A binder for this SWIM-type domain-containing protein from Clostridium has to meet several kinds of chemistry at once. The site combines strands bearing a tryptophan and exposed hydrogen-bonding groups, a greasy stretch of helix, and a scattering of charges.

Target sequence: MKYDDFPYYLKYNNEEIQCHVFRWDNTLRAKCKYKNTLVECTCSYRKYLKDMSIIETMIKRHLKTIDEKGEEFYQHYKLKELMEILKS

Starting minibinder, 94 residues: MSKKEKLKLADIIEKNLKLAEKSKSPKNRAIYYARIINSFSKLEPSKEAKMVGGIILTGLIDGDEDYEDIAELGGKFVKKNLKKILKIIKEVRQ

In silico complex, binder last:
Amino acid sequence: MKYDDFPYYLKYNNEEIQCHVFRWDNTLRAKCKYKNTLVECTCSYRKYLKDMSIIETMIKRHLKTIDEKGEEFYQHYKLKELMEILKS
Amino acid sequence: MSKKEKLKLADIIEKNLKLAEKSKSPKNRAIYYARIINSFSKLEPSKEAKMVGGIILTGLIDGDEDYEDIAELGGKFVKKNLKKILKIIKEVRQ
């Protein structure tokens, strides 16, 4: 298994947001803190090498949702999705 | 953790191992592996298990819909740890 971690910086609404990116084989997981909320995405490492903006695009969608609907809505949605996946 | 709770986790692992073996859907396989790894990490915590489980769960919720990559990651983890996983199920059930 190949793994790596590195910082990733993106600009959003004149802010610089620092993310941490973790790689396991062909998967990347990006984690950023925005306000008081953890924002995450997973994408293909191969896709990232072809288009490095994929992380920025995916993360910005979440940041926009937080701005438009609030942190509590976003966090509740994430918890609901997680519980659906882990139900046996 | 109570023995009743440990038995429930062992049952979840066994059920999803069987489901993963039968399924050809990368998304479903990723779901089954996520359940196995999540339950295994509660019985035998490790940094690797928590990180791999997190990548798969994030990929299912907030991913790029390339489920083959996270299913492969889950499959490699489970294959690598299969002896440990089966051993802990046996120990819990004793």
């Amino acid at each position: 298994m190949k793994y790596d971690d590195f910082p990733y910086y993106l600009k959003y609404n004149n802010e610089e947001i620092q993310c941490h990116v973790f790689r396991w084989d062909n998967t990347l997981r990006a984690k950023c803190k925005y306000k008081n909320t953890l924002v995450e995405c997973t994408c293909s490492y191969r896709k990232y090498l072809k288009d490095m903006s994929i992380i920025e695009t995916m993360i910005k969608r979440h940041l926009k949702t937080i701005d438009e609907k609030g942190e509590e809505f976003y966090q509740h949605y994430k918890l609901k999705e997680l519980m659906e996946i882990l139900k046996s | 953790m109570s023995k009743k709770e440990k038995l429930k986790l062992a049952d979840i692992i066994e059920k999803n191992l069987k489901l993963a073996e039968k399924s050809k859907s990368p998304k479903n396989r990723a779901i089954y592996y996520a359940r196995i790894i999540n339950s295994f990490s509660k019985l035998e915590p490790s940094k690797e298990a928590k990180m791999v489980g997190g990548i798969i769960l994030t990929g299912l919720i907030d991913g790029d819909e390339d489920y083959e990559d996270i299913a492969e990651l889950g499959g490699k983890f489970v294959k690598k740890n299969l002896k440990k996983i089966l051993k802990i199920i046996k120990e819990v059930r004793q």

The binder's helix 3 makes most of the contacts, reaching target W24, the strand around T42, and the helical patch of L82, I85 and L86. Binder helices 2 and 4 flank it. Each trial makes substitutions in the best design so far, called the baseline. All structures and binding effects here are computed, not measured.

## Trial 1: M51F+L57R+L60V

Carrying M51F+L57R+L60V, the binder is predicted to bind far worse than the baseline. These helix 3 positions originally cover target W24, L82/L86 and I85, respectively. Pushing arginine against leucines is a plausible cost, but the variant has no reliable placement to inspect.

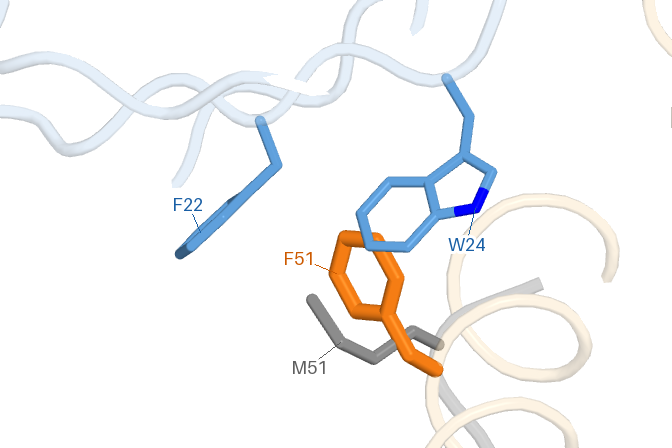
M51F, overlaid on the baseline's pose near target F22 and W24, with the old side chain gray, the new one orange and target residues blue. Dashes in these pictures mark polar contacts in a single prediction; the description keeps to bonds found in a majority of the models.

## Trial 2: I55Y

Next is the I55Y variant, whose modelled binding is weaker than the baseline's. The tyrosine keeps isoleucine's contacts with target W24, T27 and R29 and adds F22. However, binder positions 55, 59 and 62 lose backbone hydrogen bonds to target T42, suggesting that in this setting the larger ring shifts the helix.

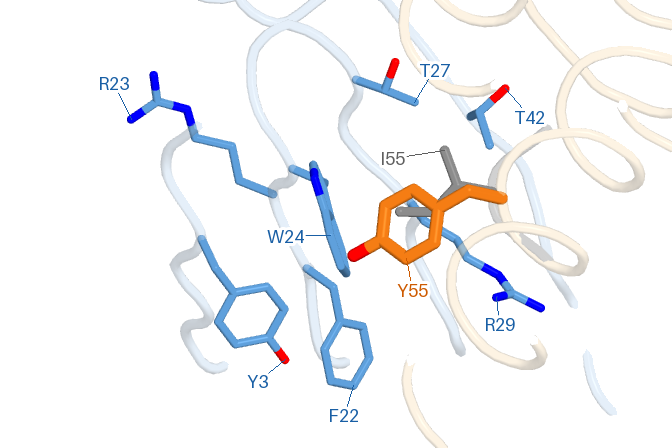
I55Y among target F22, W24, T27, R29 and T42.

## Trial 3: I55K+L60V+D62T

Honestly, I55K+L60V+D62T looks like a large step backward in the prediction. No trustworthy complex emerges. Lysine may clash electrically with target R29, valine shortens the side chain facing I85, and threonine cannot keep the salt bridge to K78.

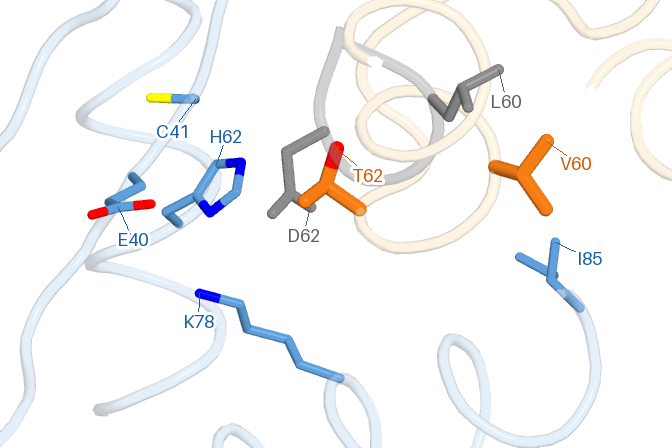
D62T and L60V with target E40, C41, H62, K78 and I85.

## Trial 4: R35Y+L60V+I70V

Think of R35Y+L60V+I70V as a major downgrade to predicted binding. In the baseline, R35 on helix 2 hydrogen-bonds to the backbone of target I85 and K87, while binder L60 rests on I85 and binder I70 only grazes the strands. Losing arginine's hydrogen-bond donors could matter, though the variant's position is too uncertain to tell.

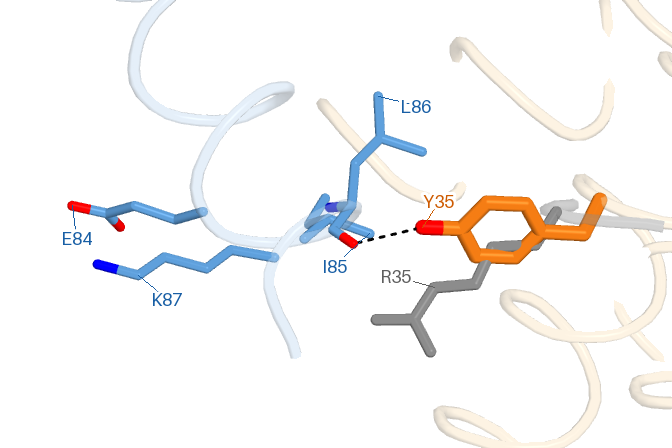
R35Y beside target E84, I85, L86 and K87.

## Trial 5: A34P+L60M+L73G

With A34P+L60M+L73G, computed binding is severely impaired, and no dependable pose is found. Proline and glycine both tend to destabilize helices, here helices 2 and 4, and glycine also removes a side chain touching target W24. The damage may involve the fold as well as the interface.

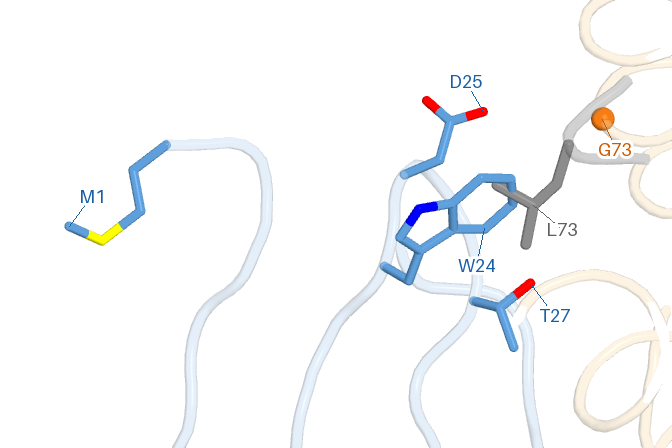
L73G near target M1, W24, D25 and T27.

## Trial 6: D62N

The D62N variant has predicted binding on par with the baseline, so it is not kept. The neutral amide at the end of helix 3 gives up the salt bridge to target K78, stays against target H62, and hydrogen-bonds to the backbone of E40. The trade appears roughly even.

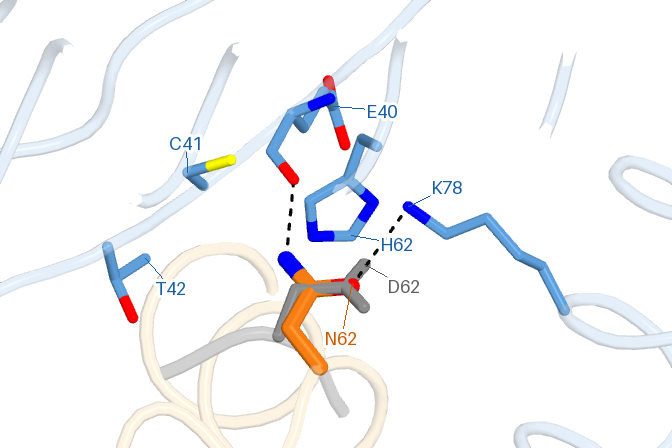
D62N with target E40, T42, H62 and K78.

## Trial 7: L60M+I61P+D69N

L60M+I61P+D69N looks like a big setback in the model. Methionine still reaches target I85, but proline loses L82 and may distort helix 3. On helix 4, asparagine forfeits aspartate's salt bridge to target R46 and hydrogen bonds to N26 and S44. The individual costs cannot be separated.

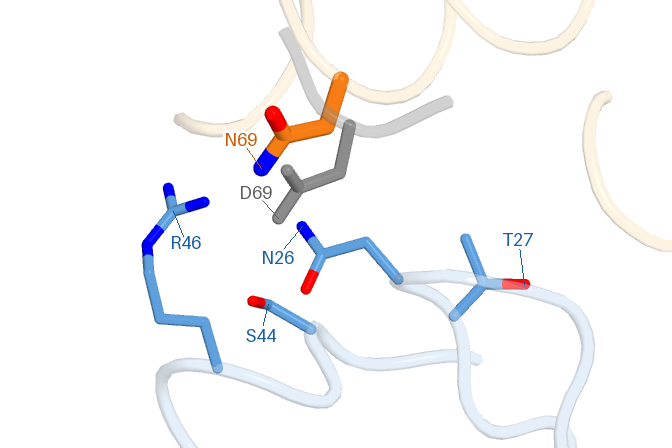
D69N near target N26, S44 and R46.

## Trial 8: R35Q

Consider R35Q a downgrade to expected binding. Glutamine bonds to the backbone of target L86 instead of I85 and K87, and binder N38 and L57 lose touch with L86. Arginine's reach and positive charge probably suit the exposed carbonyls at this helix end better.

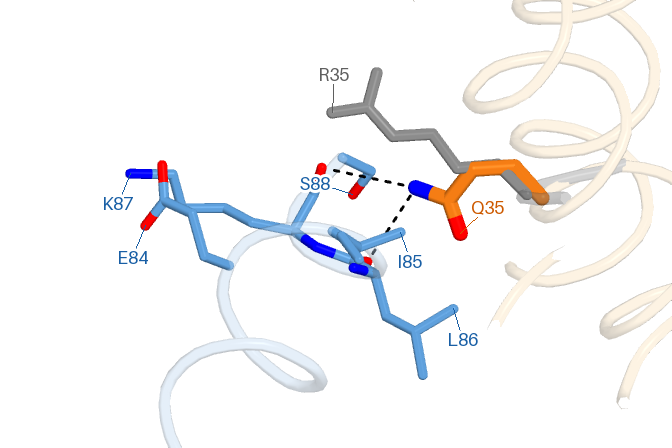
R35Q beside target I85, L86, K87 and S88.

## Trial 9: T58S

Carrying T58S, the binder is essentially unchanged in predicted binding, and the baseline stays. Threonine hydrogen-bonds to target R29 and E40 and lies along the strand from E40 to T42. Serine lacks the methyl group but finds hydrogen bonds to C41 and T42, which may compensate.

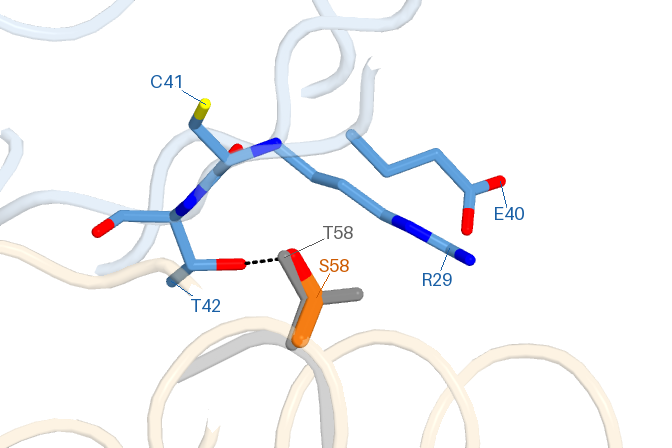
T58S with target R29, E40, C41 and T42.

## Trial 10: M51E

For the M51E variant, modelled binding is stronger than the baseline's. Glutamate still leans on target W24, as methionine does, and adds a salt bridge to target K2. That charge pairing is a likely benefit, even though the binder's K47 also comes near K2. M51E joins the baseline.

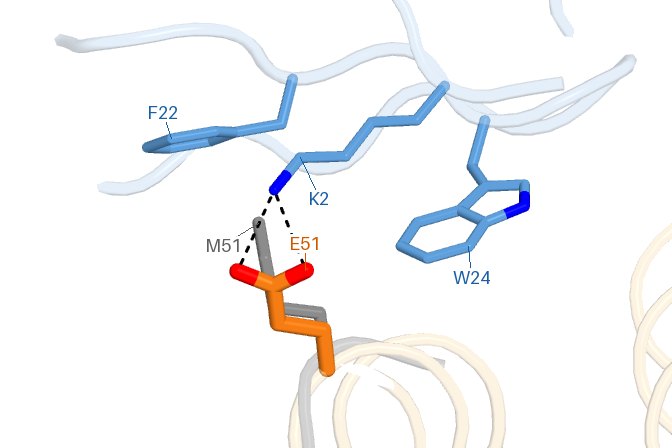
M51E near target K2, F22 and W24.

## Trial 11: S25N+I55Y+I70V

S25N+I55Y+I70V looks like an improvement in the prediction, and all three carry forward. Tyrosine covers target W24, T27 and R29, just as isoleucine does. Binder position 25 is in a loop with no lasting target contact, and position 70 only brushes the surface.

The contacts do not explain the gain. Since I55Y alone fares worse in the starting design, its effect may depend on its companions, or they may outweigh it.

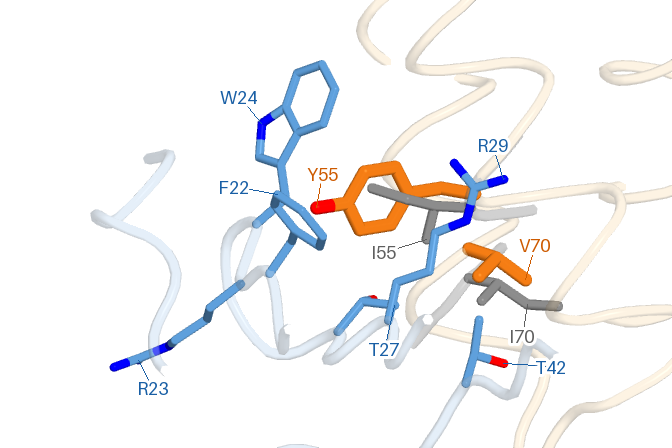
I55Y and I70V with target W24, T27, R29 and T42.

## Trial 12: Y55Q+D62N+K76A

Think of Y55Q+D62N+K76A as an upgrade to computed binding, and as the new baseline. Glutamine preserves the packing against target W24, T27 and R29 while adding hydrogen bonds to the F22 and T27 backbone and the T27 side chain. Asparagine again swaps the salt bridge with target K78 for a bond to E40. Alanine, on helix 4, drops a salt bridge with target D25 and touches M1.

Satisfying the strands' polar groups is an appealing explanation, but Y55Q is not tested alone. Binder E51 also loses its salt bridge to K2.

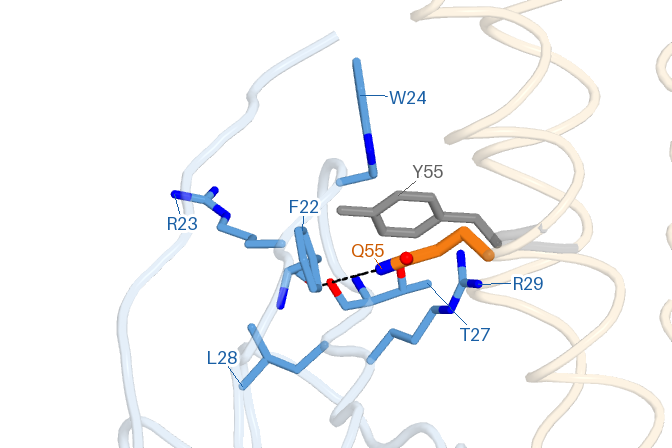
Y55Q among target F22, W24, T27 and R29.

## Trial 13: Q55N+L57F+L73V

With Q55N+L57F+L73V, the binder falls far below the baseline in predicted binding. Asparagine, one carbon shorter than glutamine, loses the hydrogen bonds and touches only target T27. Valine gives up leucine's contacts with target M1, W24 and D25, whereas phenylalanine still covers L82, I85 and L86. Lost reach is a reasonable suspect.

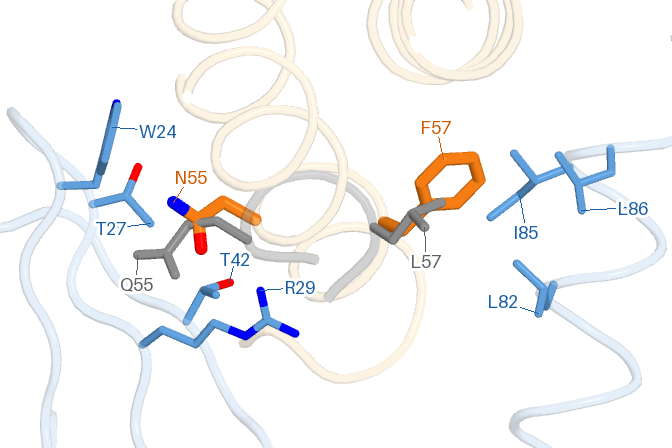
Q55N and L57F with target W24, T27, R29, L82, I85 and L86.

## Trial 14: N62D

Here the variant is N62D, and its computed binding is level with the baseline's. Aspartate recovers the salt bridge to target K78 and loses the bond to the E40 backbone, mirroring trial 6. Asparagine stays in the design.

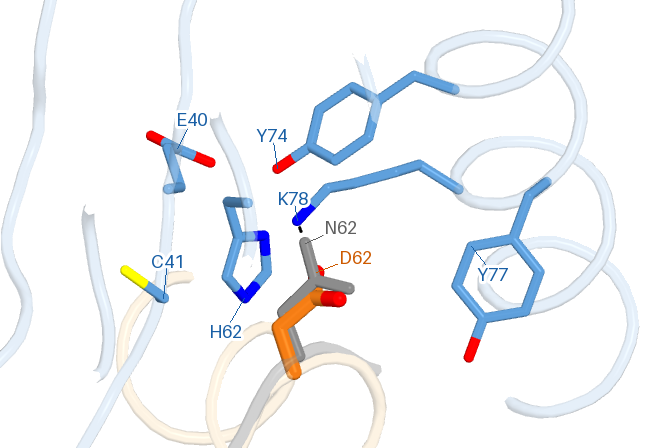
N62D near target E40, C41, H62 and K78.

## Trial 15: R35A+N62H+A76K

Honestly, R35A+N62H+A76K looks like a large predicted loss. Histidine reaches target Y74 and Y77, and lysine restores the D25 salt bridge. Against that, the hydrogen bonds to the backbone of target I85 and E40 disappear, as does binder D69's salt bridge to R46. These losses may outweigh the new contacts.

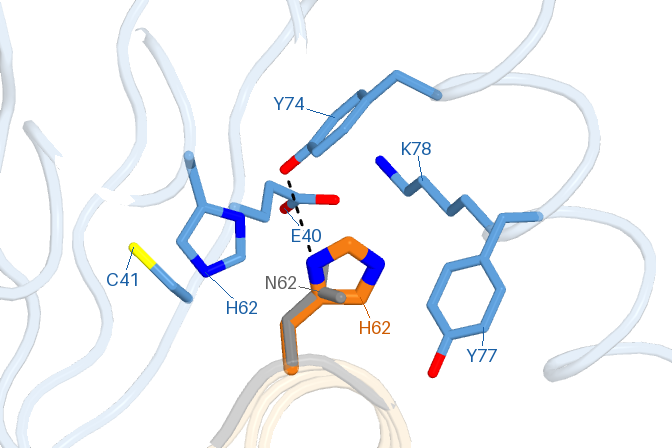
Binder N62H with target C41, H62, Y74 and Y77.

## Trial 16: E51S+N62D+F77Y

Read E51S+N62D+F77Y as a steep downgrade to modelled binding. The variant cannot be placed with confidence. Because N62D alone is neutral, suspicion falls on shrinking the side chain against target W24, adding a hydroxyl to the helix 4 ring against target M1, or the combination.

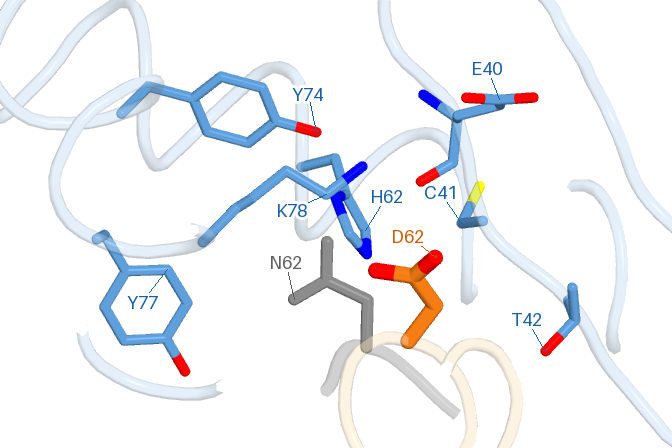
N62D beside target E40, T42, H62 and K78.

## Trial 17: E51Q+L57Q+L60K

Carrying E51Q+L57Q+L60K, the binder is expected to bind far more weakly than the baseline. Its two leucines ordinarily cover target L82, I85 and L86, where an amide and a charge would be costly to bury. Without a credible pose, that remains an inference.

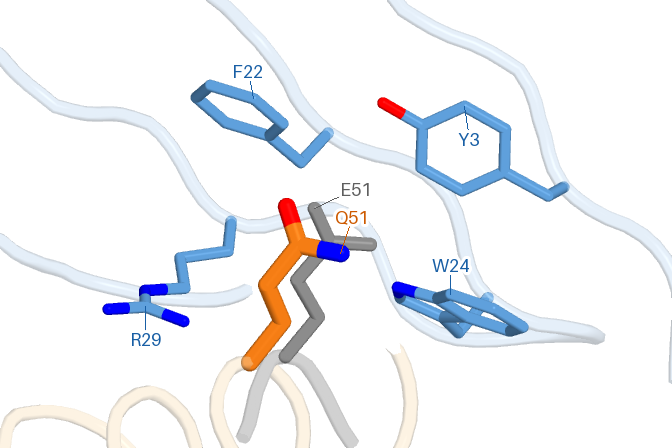
E51Q, overlaid on the baseline's pose near target Y3, F22, W24 and R29.

## Trial 18: T58V

For T58V, predicted binding is weaker than the baseline's. Valine has nearly threonine's shape and keeps its packing against target R29, E40, C41 and T42, but cannot hydrogen-bond to R29. Binder contacts with target M1 also slip. Given that serine is tolerated earlier, the hydroxyl seems more valuable than the methyl.

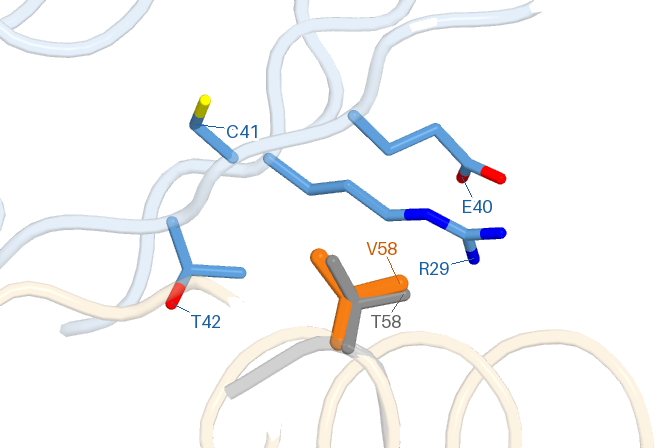
T58V with target R29, E40, C41 and T42.

## What this target wants

The best design comes from trial 12 and is predicted to bind far better than the start. It carries S25N+M51E+I55Q+D62N+I70V+K76A.

Final sequence: MSKKEKLKLADIIEKNLKLAEKSKNPKNRAIYYARIINSFSKLEPSKEAKEVGGQILTGLINGDEDYEDVAELGGAFVKKNLKKILKIIKEVRQ

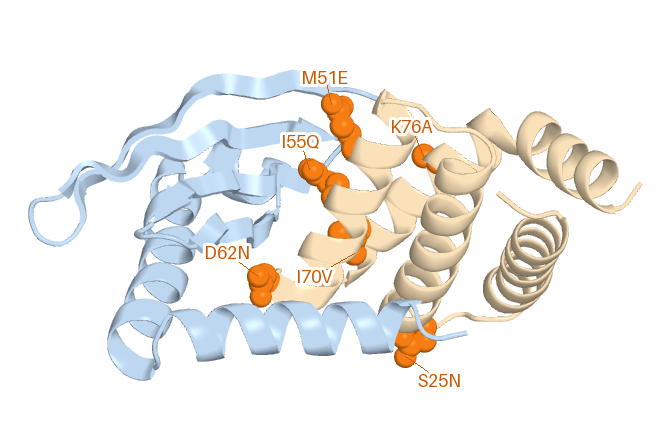
The final complex, with the target pale blue, the binder pale orange and side chains that differ from the start as orange spheres.

The predictions favor a helix 3 that matches each part of the site. Toward the target's strands, that means glutamate at binder position 51 against W24, a long, neutral hydrogen-bonding side chain such as glutamine at 55, and a small hydroxyl-bearing one at 58. Aspartate and asparagine serve equally at 62. Toward the target's greasy helix, the favored design keeps hydrophobic L57, L60 and I61.

On the flanks, it retains binder R35 for the backbone at the target's helix end, D69 for target R46, and L73 and F77 for packing around target M1.

The predictions disfavor replacing R35 or removing the hydroxyl at 58. They also argue against polar residues facing the greasy patch, shorter side chains around target W24, and proline or glycine within the helices, although those warnings rest on substitutions made in combination.